# Substitutions in a minibinder against a bacterial YdhG-like protein

The target, a bacterial YdhG-like domain-containing protein: MSKLKITTNPEFEAKLETYPDFVRDKLKDLRELVIETAEEIPEITDLEETLKWGEPSFLTKTGSTLRMDWKKKNPNQYQMYFKCTSRLVETFKLVFGDLFEYEKNRAIIFQLDQEIPVIELKKCIKATLMYHKVKNDLTLGI

The starting design, a 66-residue minibinder: FEGMSLEQKREYFEDLQLRVVERARRILRRAPGSDSAEARYLRRMLRFVDESSDDEEIYYLLRRAL

The predicted pose of the binder on its target:
Amino acid sequence: MSKLKITTNPEFEAKLETYPDFVRDKLKDLRELVIETAEEIPEITDLEETLKWGEPSFLTKTGSTLRMDWKKKNPNQYQMYFKCTSRLVETFKLVFGDLFEYEKNRAIIFQLDQEIPVIELKKCIKATLMYHKVKNDLTLGI
Amino acid sequence: FEGMSLEQKREYFEDLQLRVVERARRILRRAPGSDSAEARYLRRMLRFVDESSDDEEIYYLLRRAL
Repeated sequence: MSKLKITTNPEFEAKLETYPDFVRDKLKDLRELVIETAEEIPEITDLEETLKWGEPSFLTKTGSTLRMDWKKKNPNQYQMYFKCTSRLVETFKLVFGDLFEYEKNRAIIFQLDQEIPVIELKKCIKATLMYHKVKNDLTLGI
Repeated sequence: FEGMSLEQKREYFEDLQLRVVERARRILRRAPGSDSAEARYLRRMLRFVDESSDDEEIYYLLRRAL
């Protein structure tokens, strides 16, 4: 049985508590989806939770950095961020189209009142956490 | 420059990545299979940018490539 070791920088936890009440639980739900996805992948034995650019970030040895945030200037939405030089968001657009809302080739945008398509989002998360194992696949294993 | 927020610095960093990476890819496409010192450097730089999770090391590398 594979056991995931999660290493969490205290600043990651602190950042999550700084978000307004109306979005804090939504970001915590995204965190749980990332953890759940990592637990389902046998090759992933370690997950690091830290801050990059002040943004909660998830790192695996096999993947590209996955980030999330809420920005005060856009209070009615929150986001997952993906490495802008990767094929990640470009591939998500190809496979899922307008199921998600995107920002350029760097983000998936969530509205506060949106029902998240969990199955499809977990496929995006998996591709990110395993990016360097799937990056030569046309659809990143999606 | 002075007074840039973390968000402004991140935006600058991401724009820099896109510009340098696209330029490097264009150079390599124009000389496919080249084994020149420049081609080897650009391939190593692109691999590092793609594979590293250390944004500070990436930023430092990109600044030197300018």

The site on the target spanned strands, loops and a little helix, and was rich in positive side chains, including K52, R67, K71, K73, K83, R106 and K135. Binder helix 1 laid L6, K9, R10 and F13 against a target loop tryptophan, W53, which D55 met from binder helix 3. Farther along, helix 1 rested on target C84 and T85. Binder residues 49 to 53, at the end of helix 2 and in the following loop, reached target K83, H132, K135, K52 and L59.

All structures and binding outcomes described here were computational estimates, and none was measured.

Trial 1. K9I in helix 1 and E51Y in helix 2 were together predicted to weaken binding greatly. The shorter isoleucine only grazed target W53. The tyrosine made a backbone hydrogen bond with target H132 but gave up the glutamate's salt bridge to K135. Either loss could have mattered, and the starting design was kept.

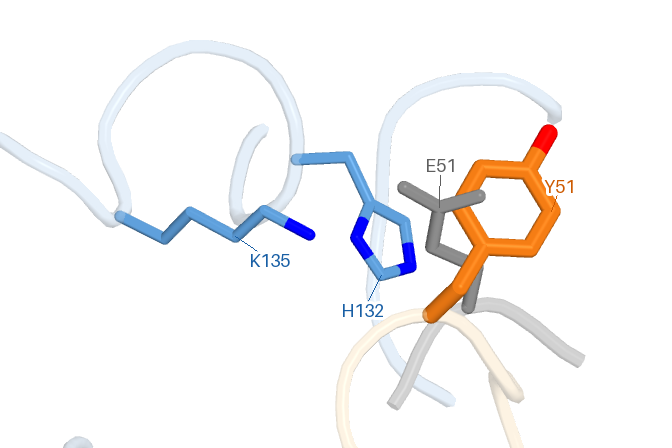
E51Y near target H132 and K135, with the old side chain in gray, the new one in orange and target residues in blue. Only one of the repeated predictions is pictured each time, with dashes for its possible hydrogen bonds; the discussion ignores those that don't recur across predictions.

Trial 2. With L6E in helix 1, computed binding went down. Both side chains lay against target W53, so the difference was probably chemical: a carboxylate is costly to shield from water and suits an aromatic ring less well than leucine does.

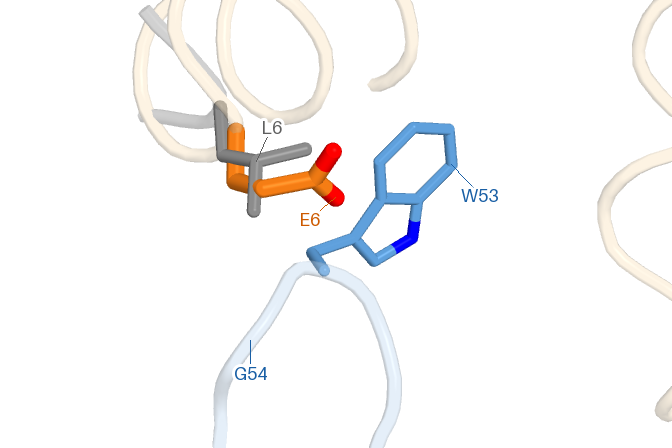
L6E beside target W53 and G54.

Trial 3. The helix 1 substitutions K9E and R10K left predicted binding essentially unchanged. Both positions stayed against target W53, and the lysine preserved the arginine's salt bridge to target E55. The pair seemed able to do the same work as the originals, but it was not adopted.

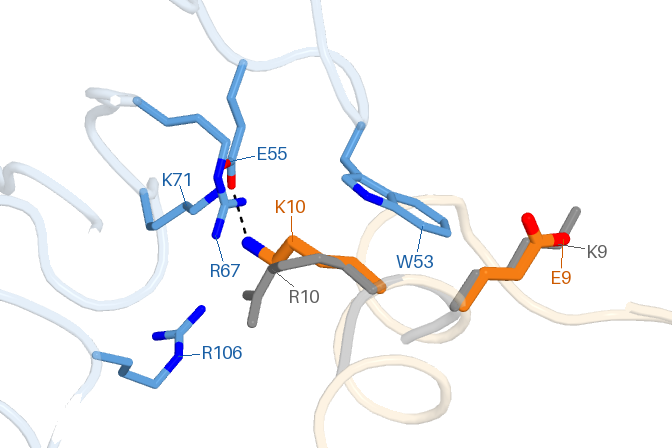
R10K and K9E with target W53, E55, R67, K71 and R106.

Trial 4. R25W in helix 1, combined with S52T in the loop, was computed to be unfavorable. The arginine had brushed target T85, whereas the tryptophan found no stable partner. Threonine kept the backbone hydrogen bond with target K83, but nearby binder D50 and S53 lost theirs with target K83 and K52, respectively. The branched side chain may have distorted the loop.

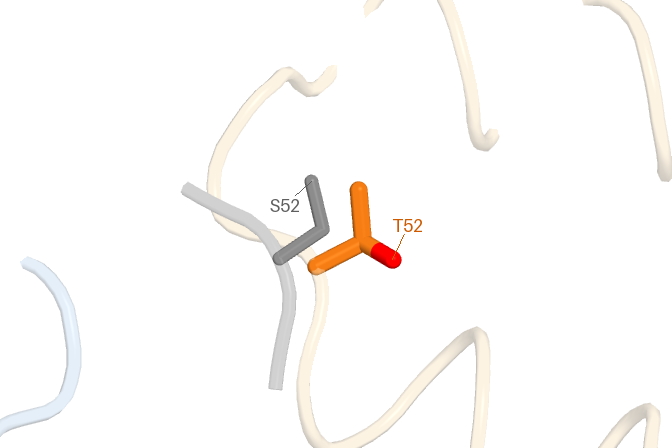
S52T in the binder loop, with no target residue near enough to be drawn.

Trial 5. Predicted affinity decreased with K9F and E51K. Phenylalanine maintained contact with target W53. The new lysine no longer rested on target H132, and it put a positive charge beside target K135 where there had been a salt bridge. This trial could not separate the two effects.

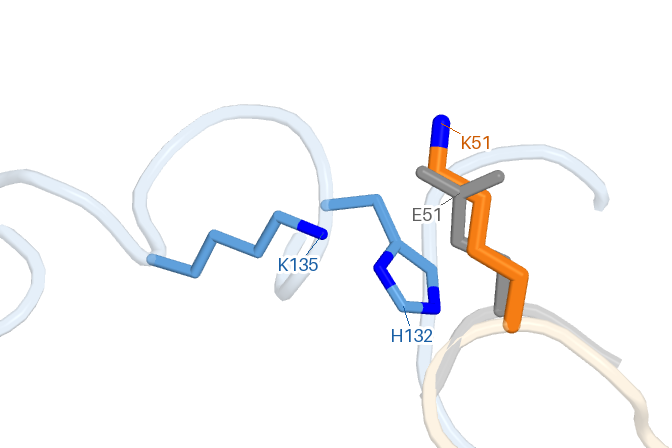
E51K next to target H132 and K135.

Trial 6. S53H, in the loop before helix 3, was predicted to strengthen binding greatly. Serine had touched target L59 and made a backbone hydrogen bond with K52. Histidine kept both contacts, settled against target S64 and T65, and formed hydrogen bonds to T65 and the backbones of T60 and G63. Its ring, which can both donate and accept hydrogen bonds, apparently filled a polar niche beyond serine's reach. This became the best design so far.

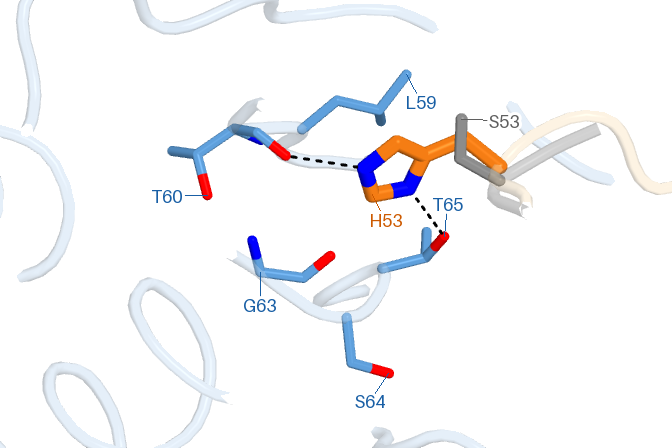
S53H among target L59, T60, G63, S64 and T65.

Trial 7. Adding Q17M in helix 1 and E51R in helix 2 improved predicted binding. Methionine, like the glutamine before it, only skimmed the target loop around C84. Arginine stayed against target H132 but traded the K135 salt bridge for a close positive pair. Elsewhere, binder R10 gained packing with target E55 and R67. These contacts did not clearly explain the gain, and neither substitution could be credited alone. Both were carried forward with H53.

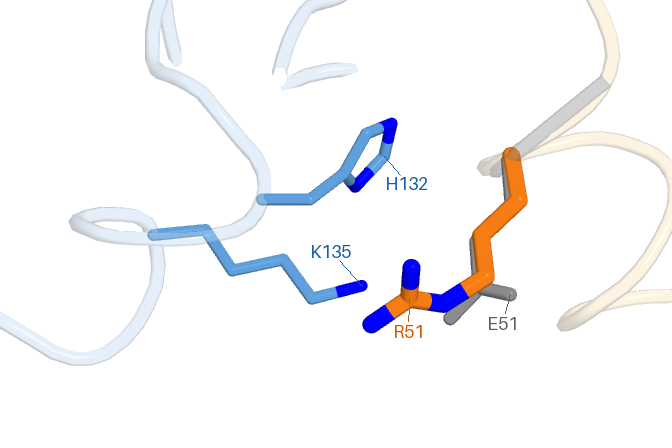
E51R alongside target H132 and K135.

Trial 8. K9F, now tried alone on the updated design, reduced predicted binding. The phenylalanine met target W53 as the lysine had, but binder F1, which also lay against that tryptophan in the best design so far, lost its contact. A rigid ring may have crowded a cluster that accommodated a flexible chain.

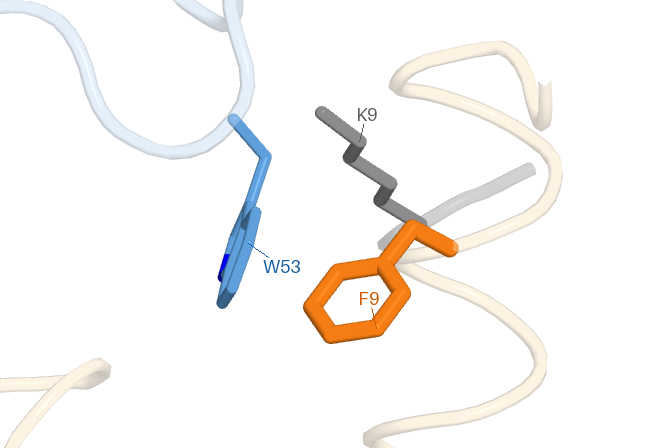
K9F beside target W53.

Trial 9. Computed binding went down sharply with E14Q in helix 1 and S52G in the loop. Glutamine still touched target C84, but offered R106 a neutral hydrogen bond in place of a salt bridge. Glycine retained the backbone bond with target K83 and added one with H132. Lost charge pairing, a floppier loop or both may have been responsible.

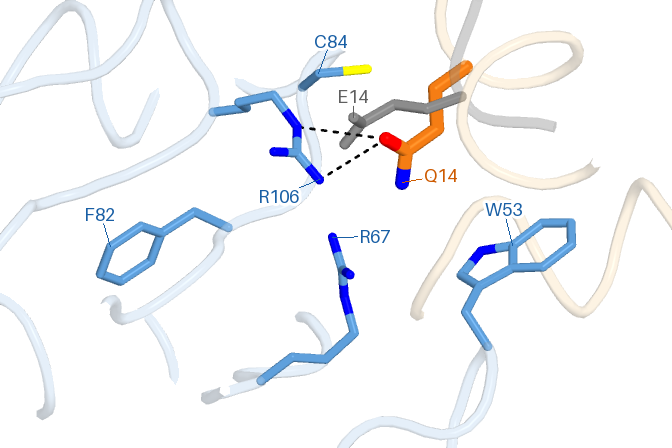
E14Q with target W53, R67, F82, C84 and R106.

Trial 10. D50N in helix 2 was predicted to weaken binding. Aspartate had formed a salt bridge with target K135 and backbone hydrogen bonds with K83 and H132. Asparagine made only glancing contact with those residues and Y131. Since the two side chains are nearly the same size, the negative charge probably helped hold this end of the helix on the target.

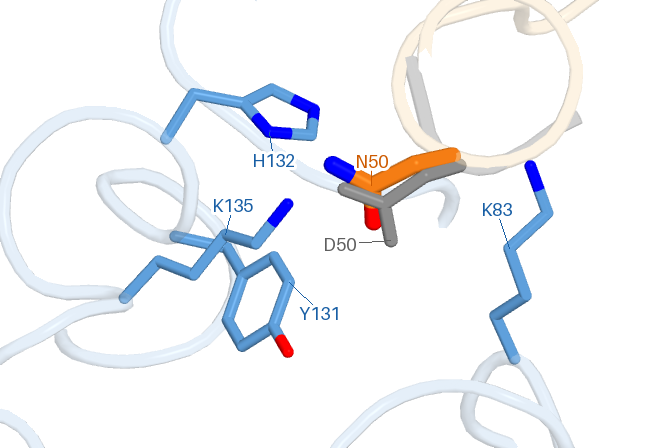
D50N near target K83, Y131, H132 and K135.

Trial 11. E7W in helix 1 and R51Q in helix 2 were computed to be strongly unfavorable as a pair. Tryptophan lay along target K71 and K73 but could not replace the glutamate's salt bridge to K73, while glutamine hardly reached target H132. Binder F1 and K9 also slipped off target W53, so the cost may have been spread across the interface.

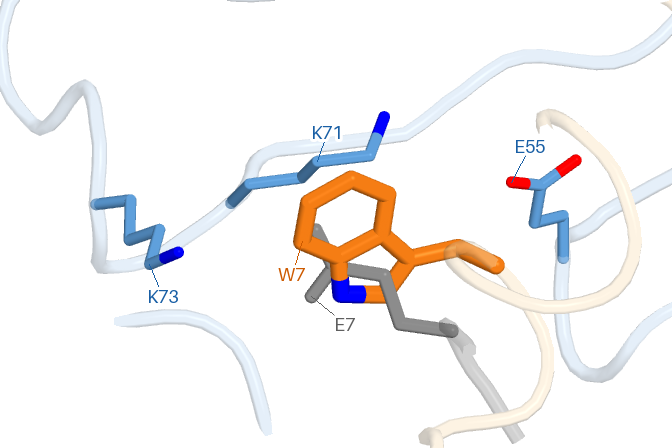
E7W with target E55, K71 and K73.

Trial 12. F1M, at the binder's N terminus, left predicted affinity about where it was. Methionine made only faint contact with target W53, where phenylalanine had rested. This suggested that the terminal ring contributed little, and that its displacement alone was unlikely to explain trial 8. F1 was retained.

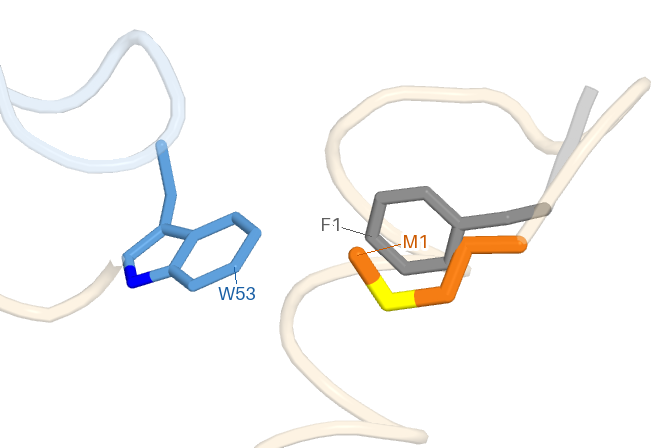
F1M next to target W53.

Trial 13. Predicted binding was reduced by E22A in helix 1 together with S52F in the loop. Position 22 had no lasting target contact in either form, and position 52 kept its backbone bond with target K83. Those contacts left the decline unexplained, although the distant salt bridge from binder E7 to target K73 disappeared.

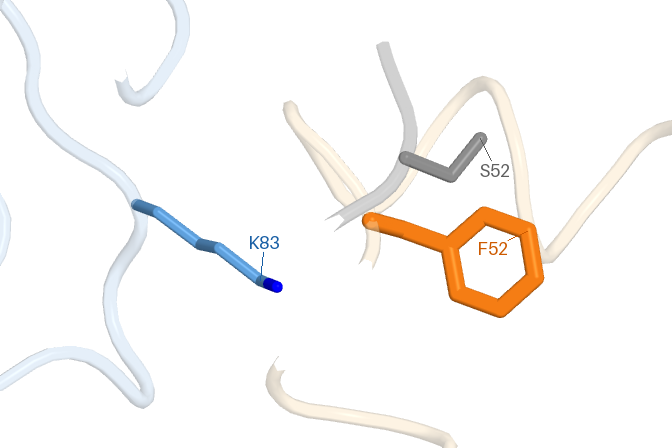
S52F beside target K83.

Trial 14. With E14H and D50E, predicted affinity decreased steeply. Histidine stayed against target C84 and R106 but lacked the salt bridge to R106. The longer acid at position 50 preserved its pairing with target K135 and leaned on Y131. As in trial 9, losing the charge at position 14 was a plausible cause, but it was not isolated.

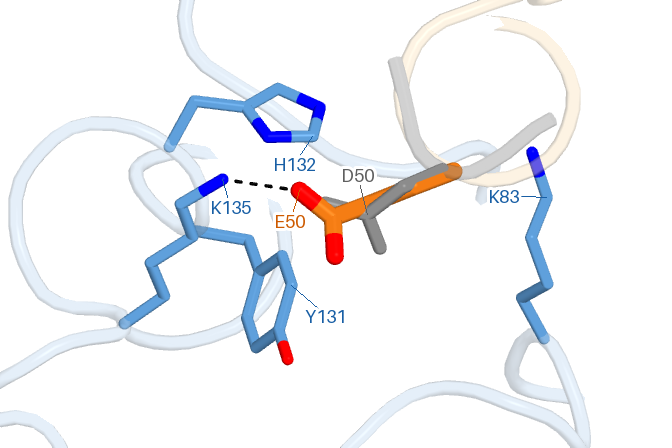
D50E among target K83, Y131, H132 and K135.

Trial 15. F1W was computed to be roughly neutral. The larger ring sat against target W53 as phenylalanine had. Together with F1M, this pointed to a terminus that tolerated different hydrophobic side chains, and the best design so far stayed as it was.

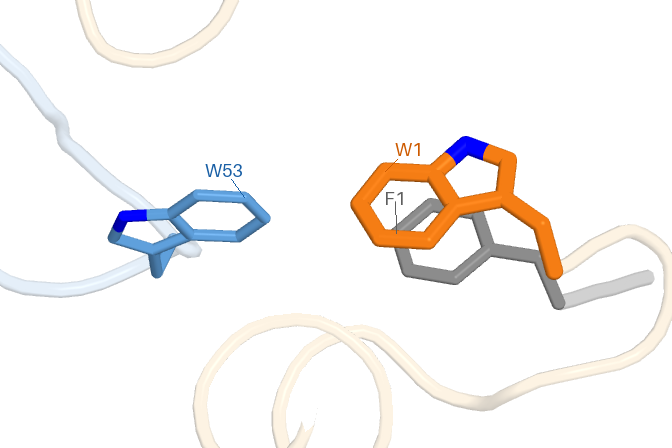
F1W alongside target W53.

Trial 16. The combination of E14W and R51Q was predicted to weaken binding. Tryptophan spread across target R67, F82, K83, C84 and R106, while glutamine this time remained against target H132. The salt bridge to R106 was gone again, and the broader packing apparently did not offset what the pair gave up.

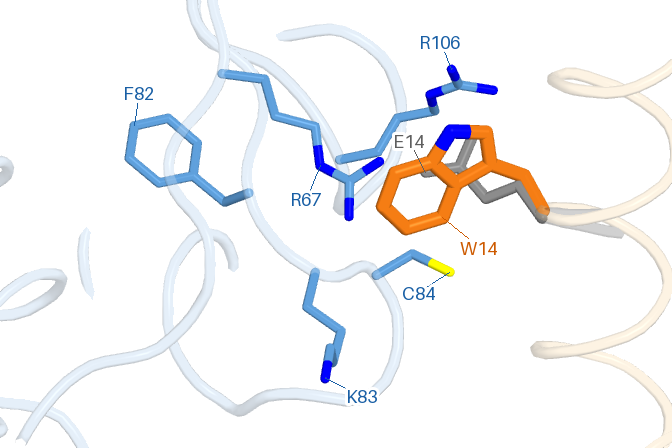
E14W with target R67, F82, K83, C84 and R106.

Trial 17. R10W in helix 1 left computed binding about level. Arginine had paired with target E55 while sitting near the positive R67 and R106. Tryptophan removed both the attraction and the repulsion, kept the packing, and hydrogen-bonded to the backbone of target K52. Binder D55 lost its bonds to target W53 and R67, which were taken up by binder E56 and E14, respectively. Gains and losses seemed to cancel, and R10 was kept.

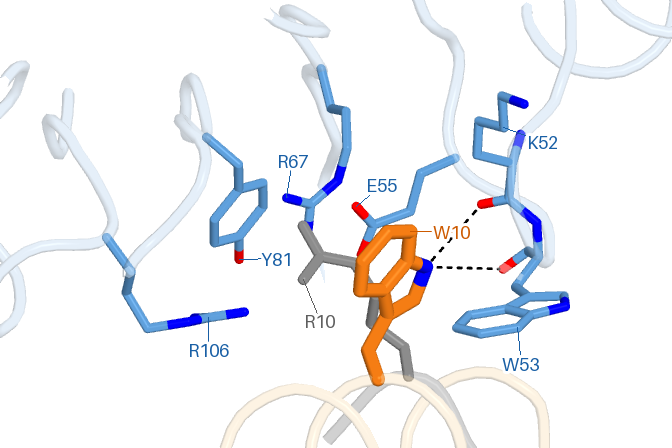
R10W among target K52, W53, E55, R67, Y81 and R106.

Trial 18. Predicted affinity decreased with R25K in helix 1 and D55T in helix 3. Lysine lost the hydrogen bond that arginine made to the target T85 backbone in the best design so far. Threonine still touched target W53, but without aspartate's hydrogen bond to it or its salt bridge to R67. Both substitutions removed polar contacts, so either could have contributed.

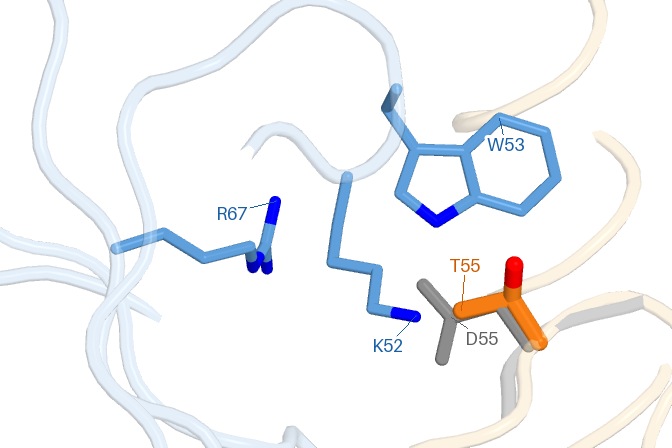
D55T near target K52, W53 and R67.

Trial 19. F13W in helix 1 and H53L in the loop greatly reduced predicted binding. Despite its size, the new tryptophan scarcely met target W53. Leucine made backbone hydrogen bonds with target T65 but lost histidine's packing and its bonds to K52, T60 and G63. That fitted the value of a polar ring inferred from trial 6, though F13W may have shared the cost.

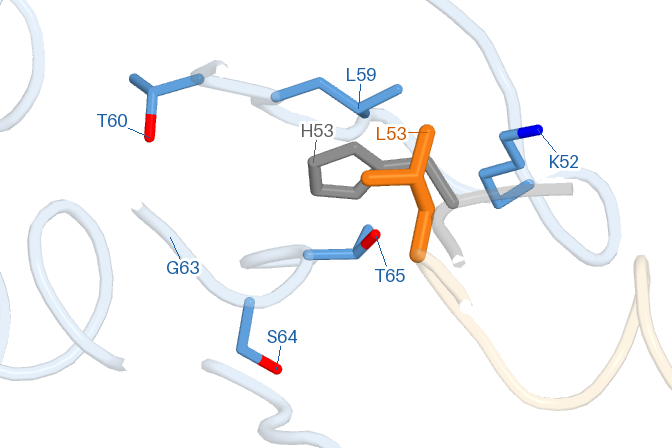
H53L with target K52, L59, T60, G63, S64 and T65.

The best design overall came from trial 7. It carried Q17M, E51R and S53H, and its predicted binding was much stronger than that of the starting design, with a confidently modelled interface.

The final sequence: FEGMSLEQKREYFEDLMLRVVERARRILRRAPGSDSAEARYLRRMLRFVDRSHDDEEIYYLLRRAL

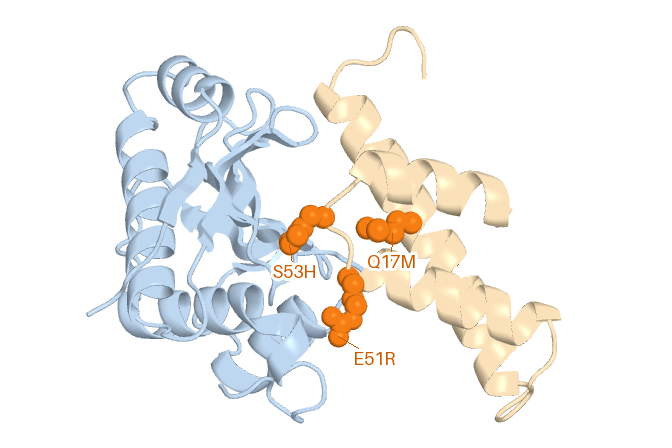
The whole final complex, with the target in pale blue, the binder in pale orange and the side chains that differ from the start as orange spheres.

The predictions most clearly favored histidine at binder position 53, where a polar ring could pack and hydrogen-bond along the target stretch from L59 to T65. They also favored M17 and R51, but only as a pair. Around target W53, they supported keeping a hydrophobic L6, a flexible chain at position 9 and, less certainly, F13. An acid at position 6 or phenylalanine at 9 was unfavorable, whereas positions 1 and 10 tolerated the alternatives tried.

The predictions also favored acids at specific places on this positive surface. D50 opposite target K135 had the most direct support, while the case for binder E7, E14 and D55, facing target K73, R106 and R67, rested on paired substitutions. Every pair that replaced binder S52 also lowered computed binding. On this evidence, a design should preserve that loop and avoid trading these acids for neutral or bulkier side chains.